The target is a YadA family autotransporter adhesin from Burkholderiaceae, possibly a single domain of it.

Target sequence: AASASNSVALGANSVANQANTVSVGAAGSERRIVNVAPGVNGTDAVNVNQMNTLRNDMNDSVNRVARAAYGGVAAAMAMPNLTPGTPGNTVVAAGAANYKGNNAVAAGVTYRSRNGSLLVHGGLAVTDNGETGVRTHVGYEF

Starting binder: DDEEYQRALRASFENMLETLEGSGIDSPLVREMKRVVREALRSPDLEEGALEFLQFILDVAARLAQ

Co-folded model of the target and the binder:
């Protein structure tokens, strides 16, 4: 029965006791609504297929973000940190790393100034999913 | 010793090329990296080659900052 204002009770023994609602059953005797087309507008009902699609899309997005993050870790691990000991010299180095199945390769150059005080470094890494990391350092040794 | 320094730089560039080739990563940027390393190995002064590679890294950094 539809006892509330502007309410609708659908089906045998359905109770509509909330205003401005459509009830399709009663507490403890709920009904499913079947053959629901996919919702389009903001006030439409959604169906289970739309929820499953959303769940799958969200899981895919989470996995992509995780892979990107793991790739970033591999890139950071691969970056060389070698410095020249001799003033005026330059070190060139490469590295490779794997983190949680994500591979990276990196290259770096570090220059020490002729008076020995200043270090300048650039590094570049690339991951197997095509992501790029770059860094620069400037240092002064007292 | 300048000869020892030049030999060390050459060895480092050769090792870098081996590492890049052995990674199995094939991207436009890795191909650029290999090209710059090969050019450095042909340079009569490997220190100039290393500084050119550093400049290449800085150019990539500037591109990514845009």
């Amino acid at each position: 029965a539809a006892s509330a204002s502007n309410s609708v009770a659908l089906g045998a023994n359905s109770v509509a006791n909330q205003a401005n609602t459509v009830s399709v059953g009663a507490a403890g005797s709920e009904r499913r609504i079947v053959n629901v087309a996919p919702g389009v507008n903001g006030t439409d009902a959604v169906n289970v297929n739309q929820m499953n699609t959303l769940r799958n899309d969200m899981n895919d997005s989470v996995n992509r973000v995780a892979r990107a993050a793991y790739g970033g870790v591999a890139a950071a691990m691969a970056m060389p940190n070698l410095t020249p000991g001799t003033p005026g010299n330059t070190v060139v180095a490469a590295g490779a790393a794997n983190y949680k199945g994500n591979n990276a390769v990196a290259a770096g150059v570090t220059y020490r100034s002729r008076n020995g005080s200043l270090l300048v470094h650039g590094g570049l890494a690339v991951t197997d999913n095509g992501e790029t990391g770059v860094r620069t350092h400037v240092g002064y040794e007292f | 010793d300048d000869e020892e320094y030049q030999r060390a730089l050459r060895a480092s560039f050769e090792n870098m090329l081996e590492t890049l080739e052995g990674s199995g990563i094939d991207s436009p940027l890795v191909r650029e990296m290999k090209r710059v390393v090969r050019e450095a190995l042909r340079s009569p002064d490997l220190e100039e080659g290393a500084l050119e590679f550093l400049q290449f890294i800085l150019d990539v950094a500037a591109r990514l900052a845009q």

All structures and binding outcomes here are computed predictions, unconfirmed by measurement.

Predicted affinity class for p.Tyr5His with p.Val30Tyr: compromised relative to the start. In the starting binder, Tyr5 on helix 1 rests against target Asn89 and hydrogen-bonds to the Thr90 backbone, while Val30 on helix 2 meets target Val126. The variant cannot be placed reliably, so its contacts offer no explanation.

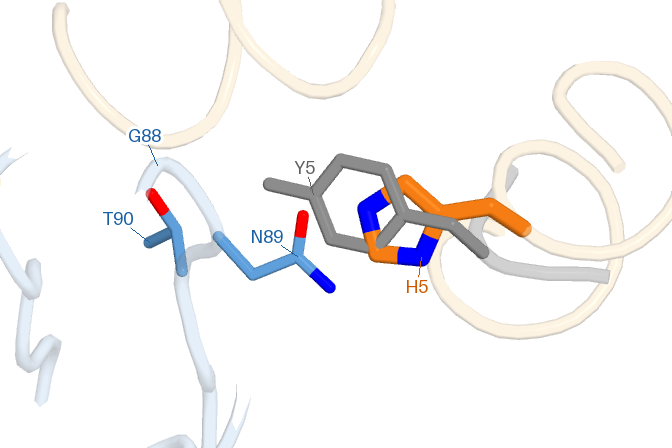
Binder p.Tyr5His near target Gly88, Asn89 and Thr90, with the old side chain gray, the new one orange and target residues blue. Each close-up shows one of several predicted models, with close polar atoms joined by dashes; the description keeps to bonds found in a majority of the models.

The sequence containing p.Leu9Gly, p.Phe53Glu and p.Leu64Val is predicted to bind far more loosely. Binder Leu9 originally grazes target Thr90 and Val92, Phe53 covers Ala107 and Val109, and Leu64 meets Val134. No dependable pose emerges. Placing a charge over a nonpolar patch may be costly, though all three changes remove hydrophobic surface.

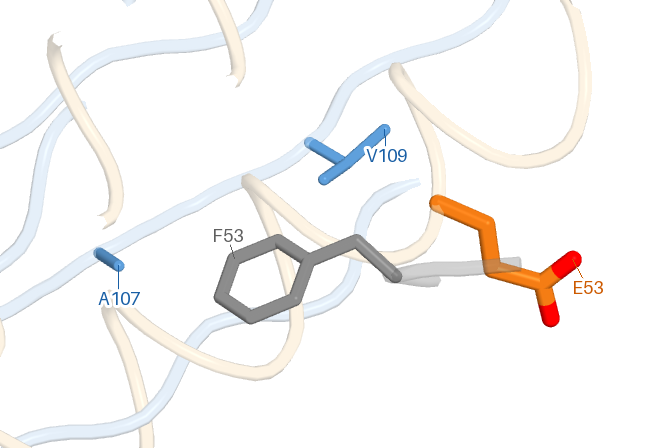
Binder p.Phe53Glu by target Ala107 and Val109, overlaid on the earlier pose.

In the model, p.Ala61Gly probably improves binding, and this variant becomes the running best. Ala61 on helix 3 sits against target Val134, which glycine only skims. Binder Ser12 also loses its hydrogen bond to the target Val92 backbone, Leu29 leaves Leu124, and Leu64 leaves Val134. These losses do not explain the gain.

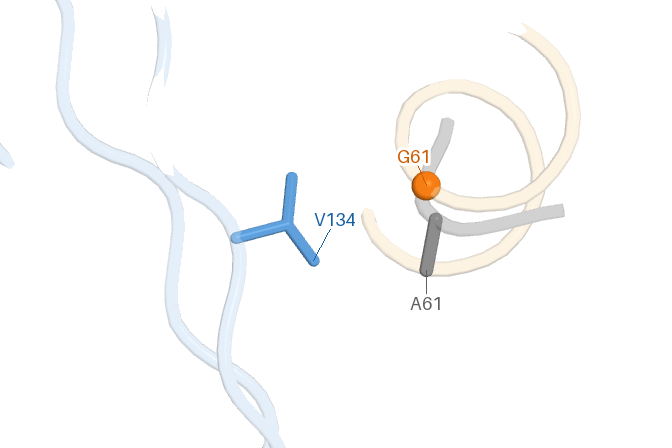
Binder p.Ala61Gly beside target Val134.

Predicted binding with p.Ser27Asn holds roughly level, leaving the running best unchanged. In a binder loop, the larger asparagine settles against target Val126, which serine hardly reaches. A polar amide may gain little from a nonpolar neighbor.

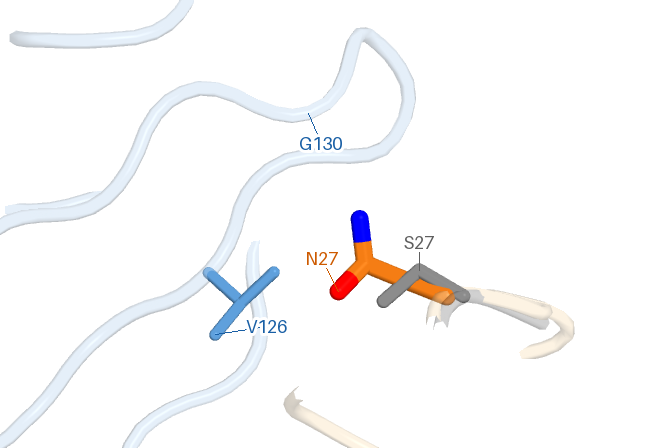
Binder p.Ser27Asn near target Val126 and Gly130.

Predicted affinity class for p.Tyr5Asn, p.Leu58Ala and p.Leu64Val: severely compromised. In the running best, Tyr5 engages target Asn89 and Thr90, Leu58 brushes Thr136, and Leu64 now lies against Thr132. All three side chains shrink and the complex becomes uncertain, with no single cause identifiable.

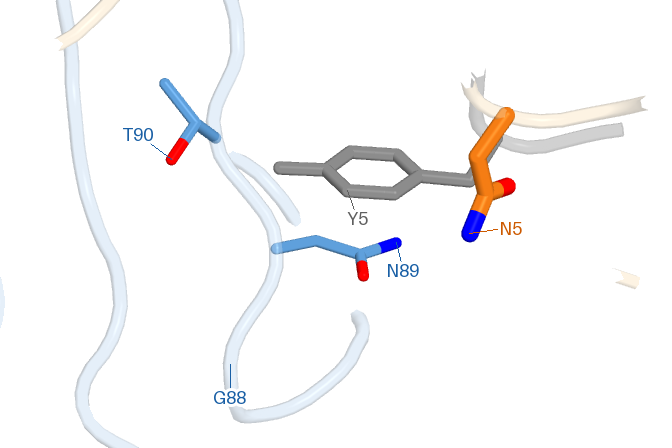
Binder p.Tyr5Asn near target Gly88, Asn89 and Thr90.

The sequence containing p.Ser12Thr is predicted to bind much more loosely. Ser12 on helix 1 lies against target Val92. Threonine adds only a methyl group, yet no reliable pose remains. Its branched side chain may crowd a close approach to the target strand, or suit the helix less well.

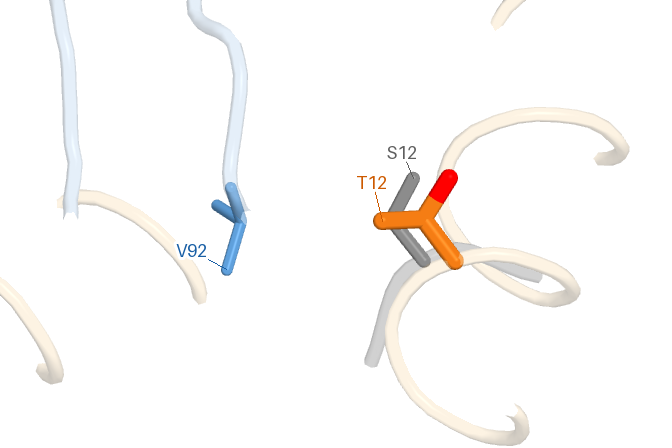
Binder p.Ser12Thr beside target Val92.

By prediction, p.Leu54Lys probably impairs binding severely. Leu54 on helix 3 makes a hydrophobic contact with target Val109, whereas the lysine variant has no well-defined placement. A likely reason is that valine cannot compensate a charged group for the water it loses at the interface.

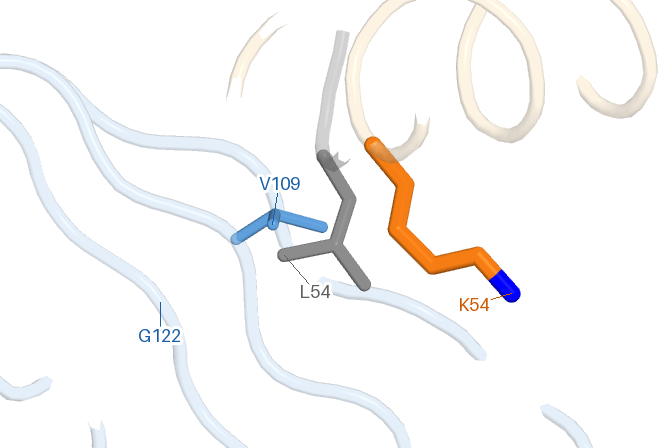
Binder p.Leu54Lys near target Val109 and Gly122.

Modelled binding with p.Tyr5His and p.Phe56Tyr worsens. Binder His5 keeps contact with target Asn89 but lacks tyrosine's hydrogen bond to Thr90. On helix 3, Tyr56 largely gives up phenylalanine's hold on target Leu124, perhaps because its hydroxyl suits that greasy site poorly. Binder Leu64 also leaves target Thr132. New contacts from binder Glu47 and Ala50 to target Thr90, and from Leu51 to Tyr111, evidently do not compensate.

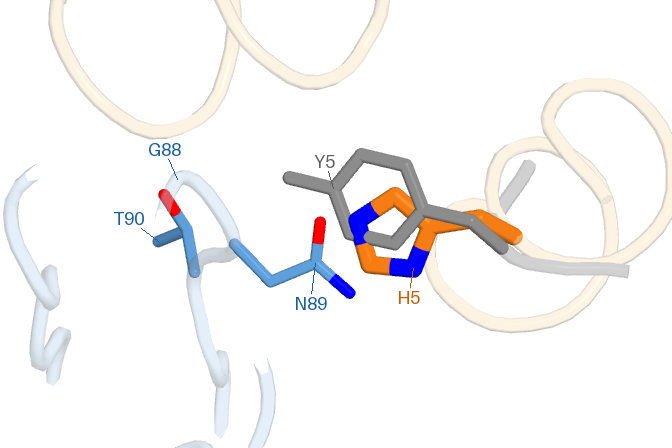
Binder p.Tyr5His by target Gly88, Asn89 and Thr90.

Predicted affinity class for p.Ser12Gly, p.Glu14Gln and p.Leu51Phe: improved, and all three enter the running best. Binder Gly12 retains only a faint contact with target Val92, and neither residue at position 14 steadily touches the target. On helix 3, Phe51 reaches target Tyr111, where leucine has no lasting contact. The aromatic pairing and extra room at position 12 are both plausible contributors, but neither is isolated.

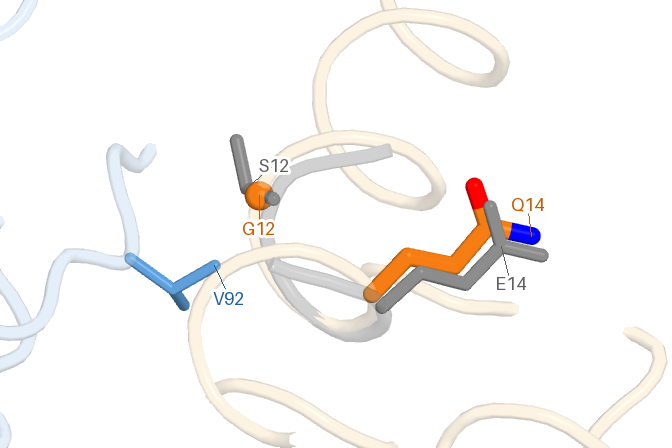
Binder p.Ser12Gly and p.Glu14Gln, shown with target Val92.

The sequence containing p.Tyr5Gln, p.Ile25Arg and p.Leu29Val is expected to bind far more loosely. Binder Gln5 keeps tyrosine's contacts and adds a hydrogen bond to target Asn89. Binder Val29, on helix 2, stays against target Val126 but trades Thr132 for Leu124. In the binder loop, Ile25 nestles among target Asn103, Ala104, Val105, Val126, Thr127 and Asp128. Arginine forms a salt bridge with Asp128 but abandons Val105, Val126 and Thr127. That lost packing may outweigh the charge pair, although the changes act together.

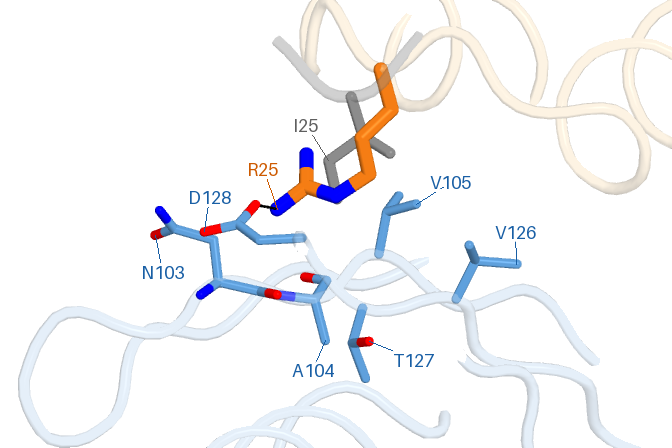
Binder p.Ile25Arg among target Asn103, Ala104, Val105, Val126, Thr127 and Asp128.

According to the model, p.Leu20Glu probably impairs binding. Leu20 on helix 1 covers target Val105, which glutamate scarcely contacts. Binder Ile25 also slips from target Asn103, and Val60 from Leu124. The carboxylate seems ill-suited to this nonpolar surface, with effects spreading beyond its own site.

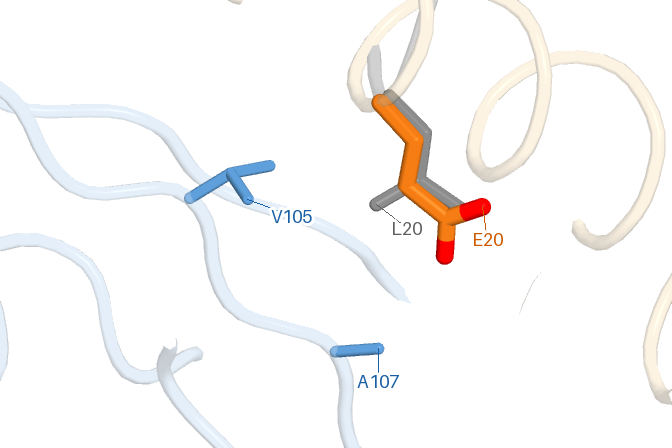
Binder p.Leu20Glu near target Val105 and Ala107.

Predicted binding with p.Leu58Phe and p.Gly61Ala worsens. On helix 3, Phe58 presses against target Val120 and Thr136, where leucine only brushes Thr136. Binder Ala61 and Leu64 both regain target Val134, while Ile25 loses Asn103. Added contact again brings no benefit. The result agrees with the earlier preference for glycine over alanine, though Phe58 may also contribute.

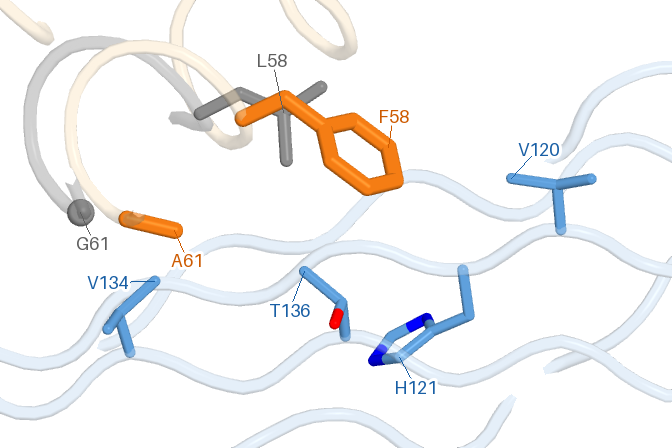
Binder p.Leu58Phe and p.Gly61Ala near target Val120, His121, Val134 and Thr136.

Predicted affinity class for p.Leu29Tyr, p.Met33Phe and p.Gly61Trp: badly compromised. In the running best, Leu29 meets target Val126 and Thr132, Met33 on the same helix meets Leu124, and Gly61 skims Val134. With three bulky rings introduced, no trustworthy complex forms. Crowding is plausible but cannot be assigned to one position.

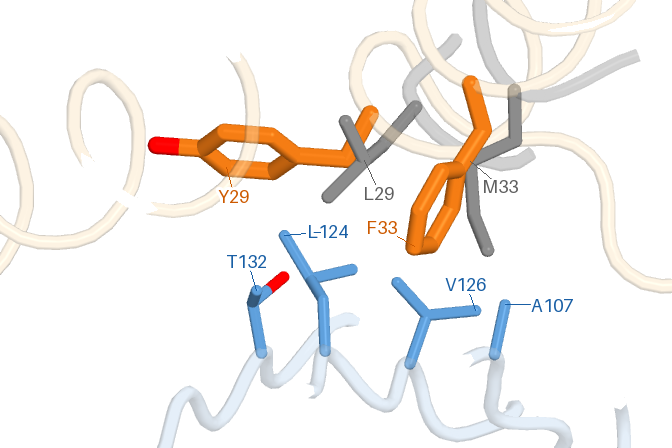
Binder p.Met33Phe and p.Leu29Tyr near target Ala107, Leu124, Val126 and Thr132.

The sequence containing p.Tyr5Gln and p.Glu47Gln is predicted to bind more tightly and becomes the running best. Binder Gln5 stays against target Asn89, exchanging the Thr90 backbone hydrogen bond for one to Asn89. On helix 3, Glu47 hardly engages target Gly88 and Thr90, but Gln47 hydrogen-bonds to the Gly88 backbone and to Thr90, against which it also rests. Unlike a carboxylate, an amide can both donate and accept hydrogen bonds, which may suit this polar patch. Binder Leu9 also gains target Thr90, and Leu54 gains Gly122. The two changes share the credit, and Gln5's earlier poor showing probably reflects its companions.

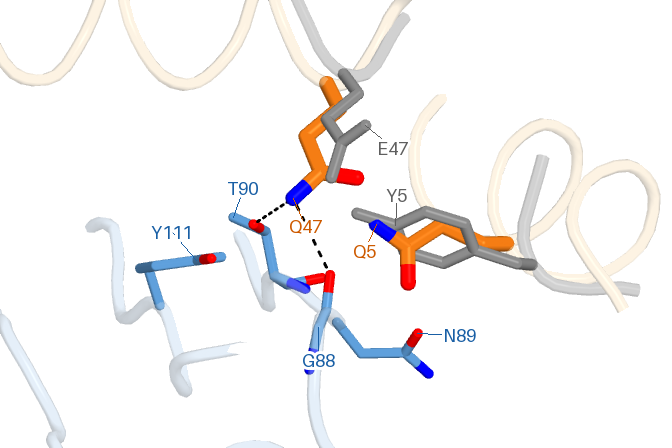
Binder p.Tyr5Gln and p.Glu47Gln near target Gly88, Asn89, Thr90 and Tyr111.

In the prediction, p.Gly61Glu probably makes little difference to binding, and glycine stays. Glutamate leans on target Val134 and binder Leu29 regains Leu124, while binder Leu54 loses Gly122 and Val60 loses Val134. These shifts may cancel out. Since a larger, charged residue is tolerated, size alone cannot explain the preferences at position 61.

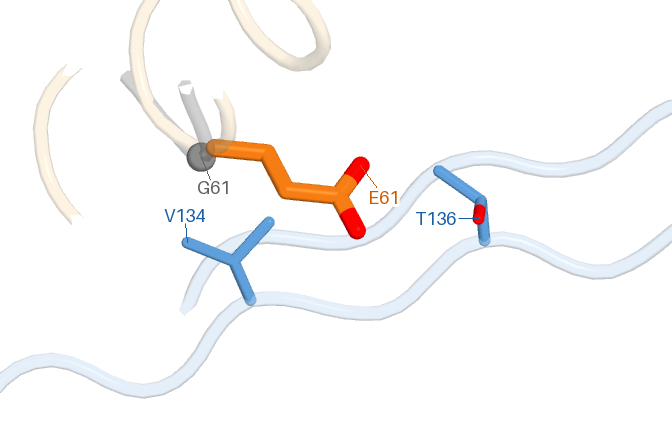
Binder p.Gly61Glu beside target Val134 and Thr136.

Computed binding with p.Gln5Leu and p.Gln47Asn worsens sharply, and the running best stands. The binder's glutamines hydrogen-bond to target Gly88, Asn89 and Thr90, while the variant cannot be positioned with any certainty. Leucine has no polar group for Asn89, and asparagine may be too short to reach Gly88 and Thr90. Either could account for the loss.

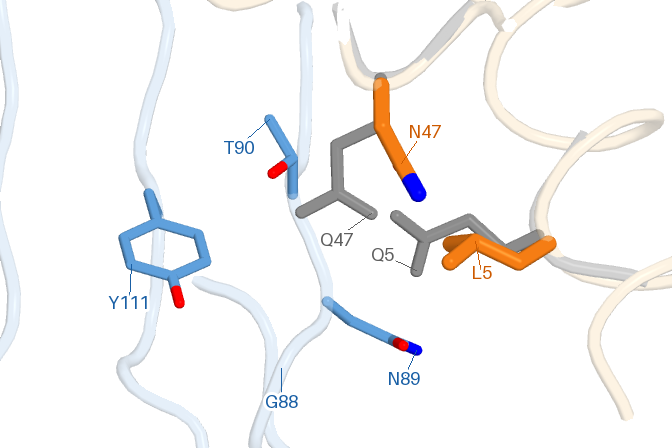
Binder p.Gln47Asn and p.Gln5Leu near target Gly88, Asn89, Thr90 and Tyr111, overlaid on the earlier pose.

The best design overall carries p.Tyr5Gln, p.Ser12Gly, p.Glu14Gln, p.Glu47Gln, p.Leu51Phe and p.Ala61Gly. It is predicted to bind far better than the start, with a confidently modelled interface.

Final binder: DDEEQQRALRAGFQNMLETLEGSGIDSPLVREMKRVVREALRSPDLQEGAFEFLQFILDVGARLAQ

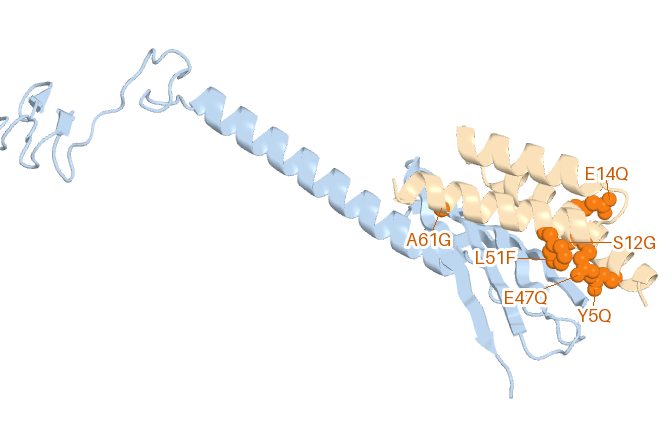
The final complex, with the target pale blue, the binder pale orange and side chains differing from the start as orange spheres.

The predictions favor a binder that covers the target's strands with hydrophobic side chains. Binder Leu20 on target Val105 and Leu54 on Val109 have the most direct support. Binder Ile25 between target Val105 and Val126, Phe53 over Ala107 and Val109, and Phe56 on Leu124 look worth keeping, although each changes only alongside other positions. Binder Phe13, Met16 and Ile57, never varied, extend this coverage over target Val92, Ala94 and Leu124.

Around that core, the favored combination places glutamines at binder positions 5 and 47 for target Gly88, Asn89 and Thr90, an aromatic ring at 51 for Tyr111, and glycine at 12 and 61, with glutamate also tolerated at 61. The predictions argue against charges on the hydrophobic core, threonine at 12, several large rings added together at 29, 33 and 61, and trading broad packing for a salt bridge.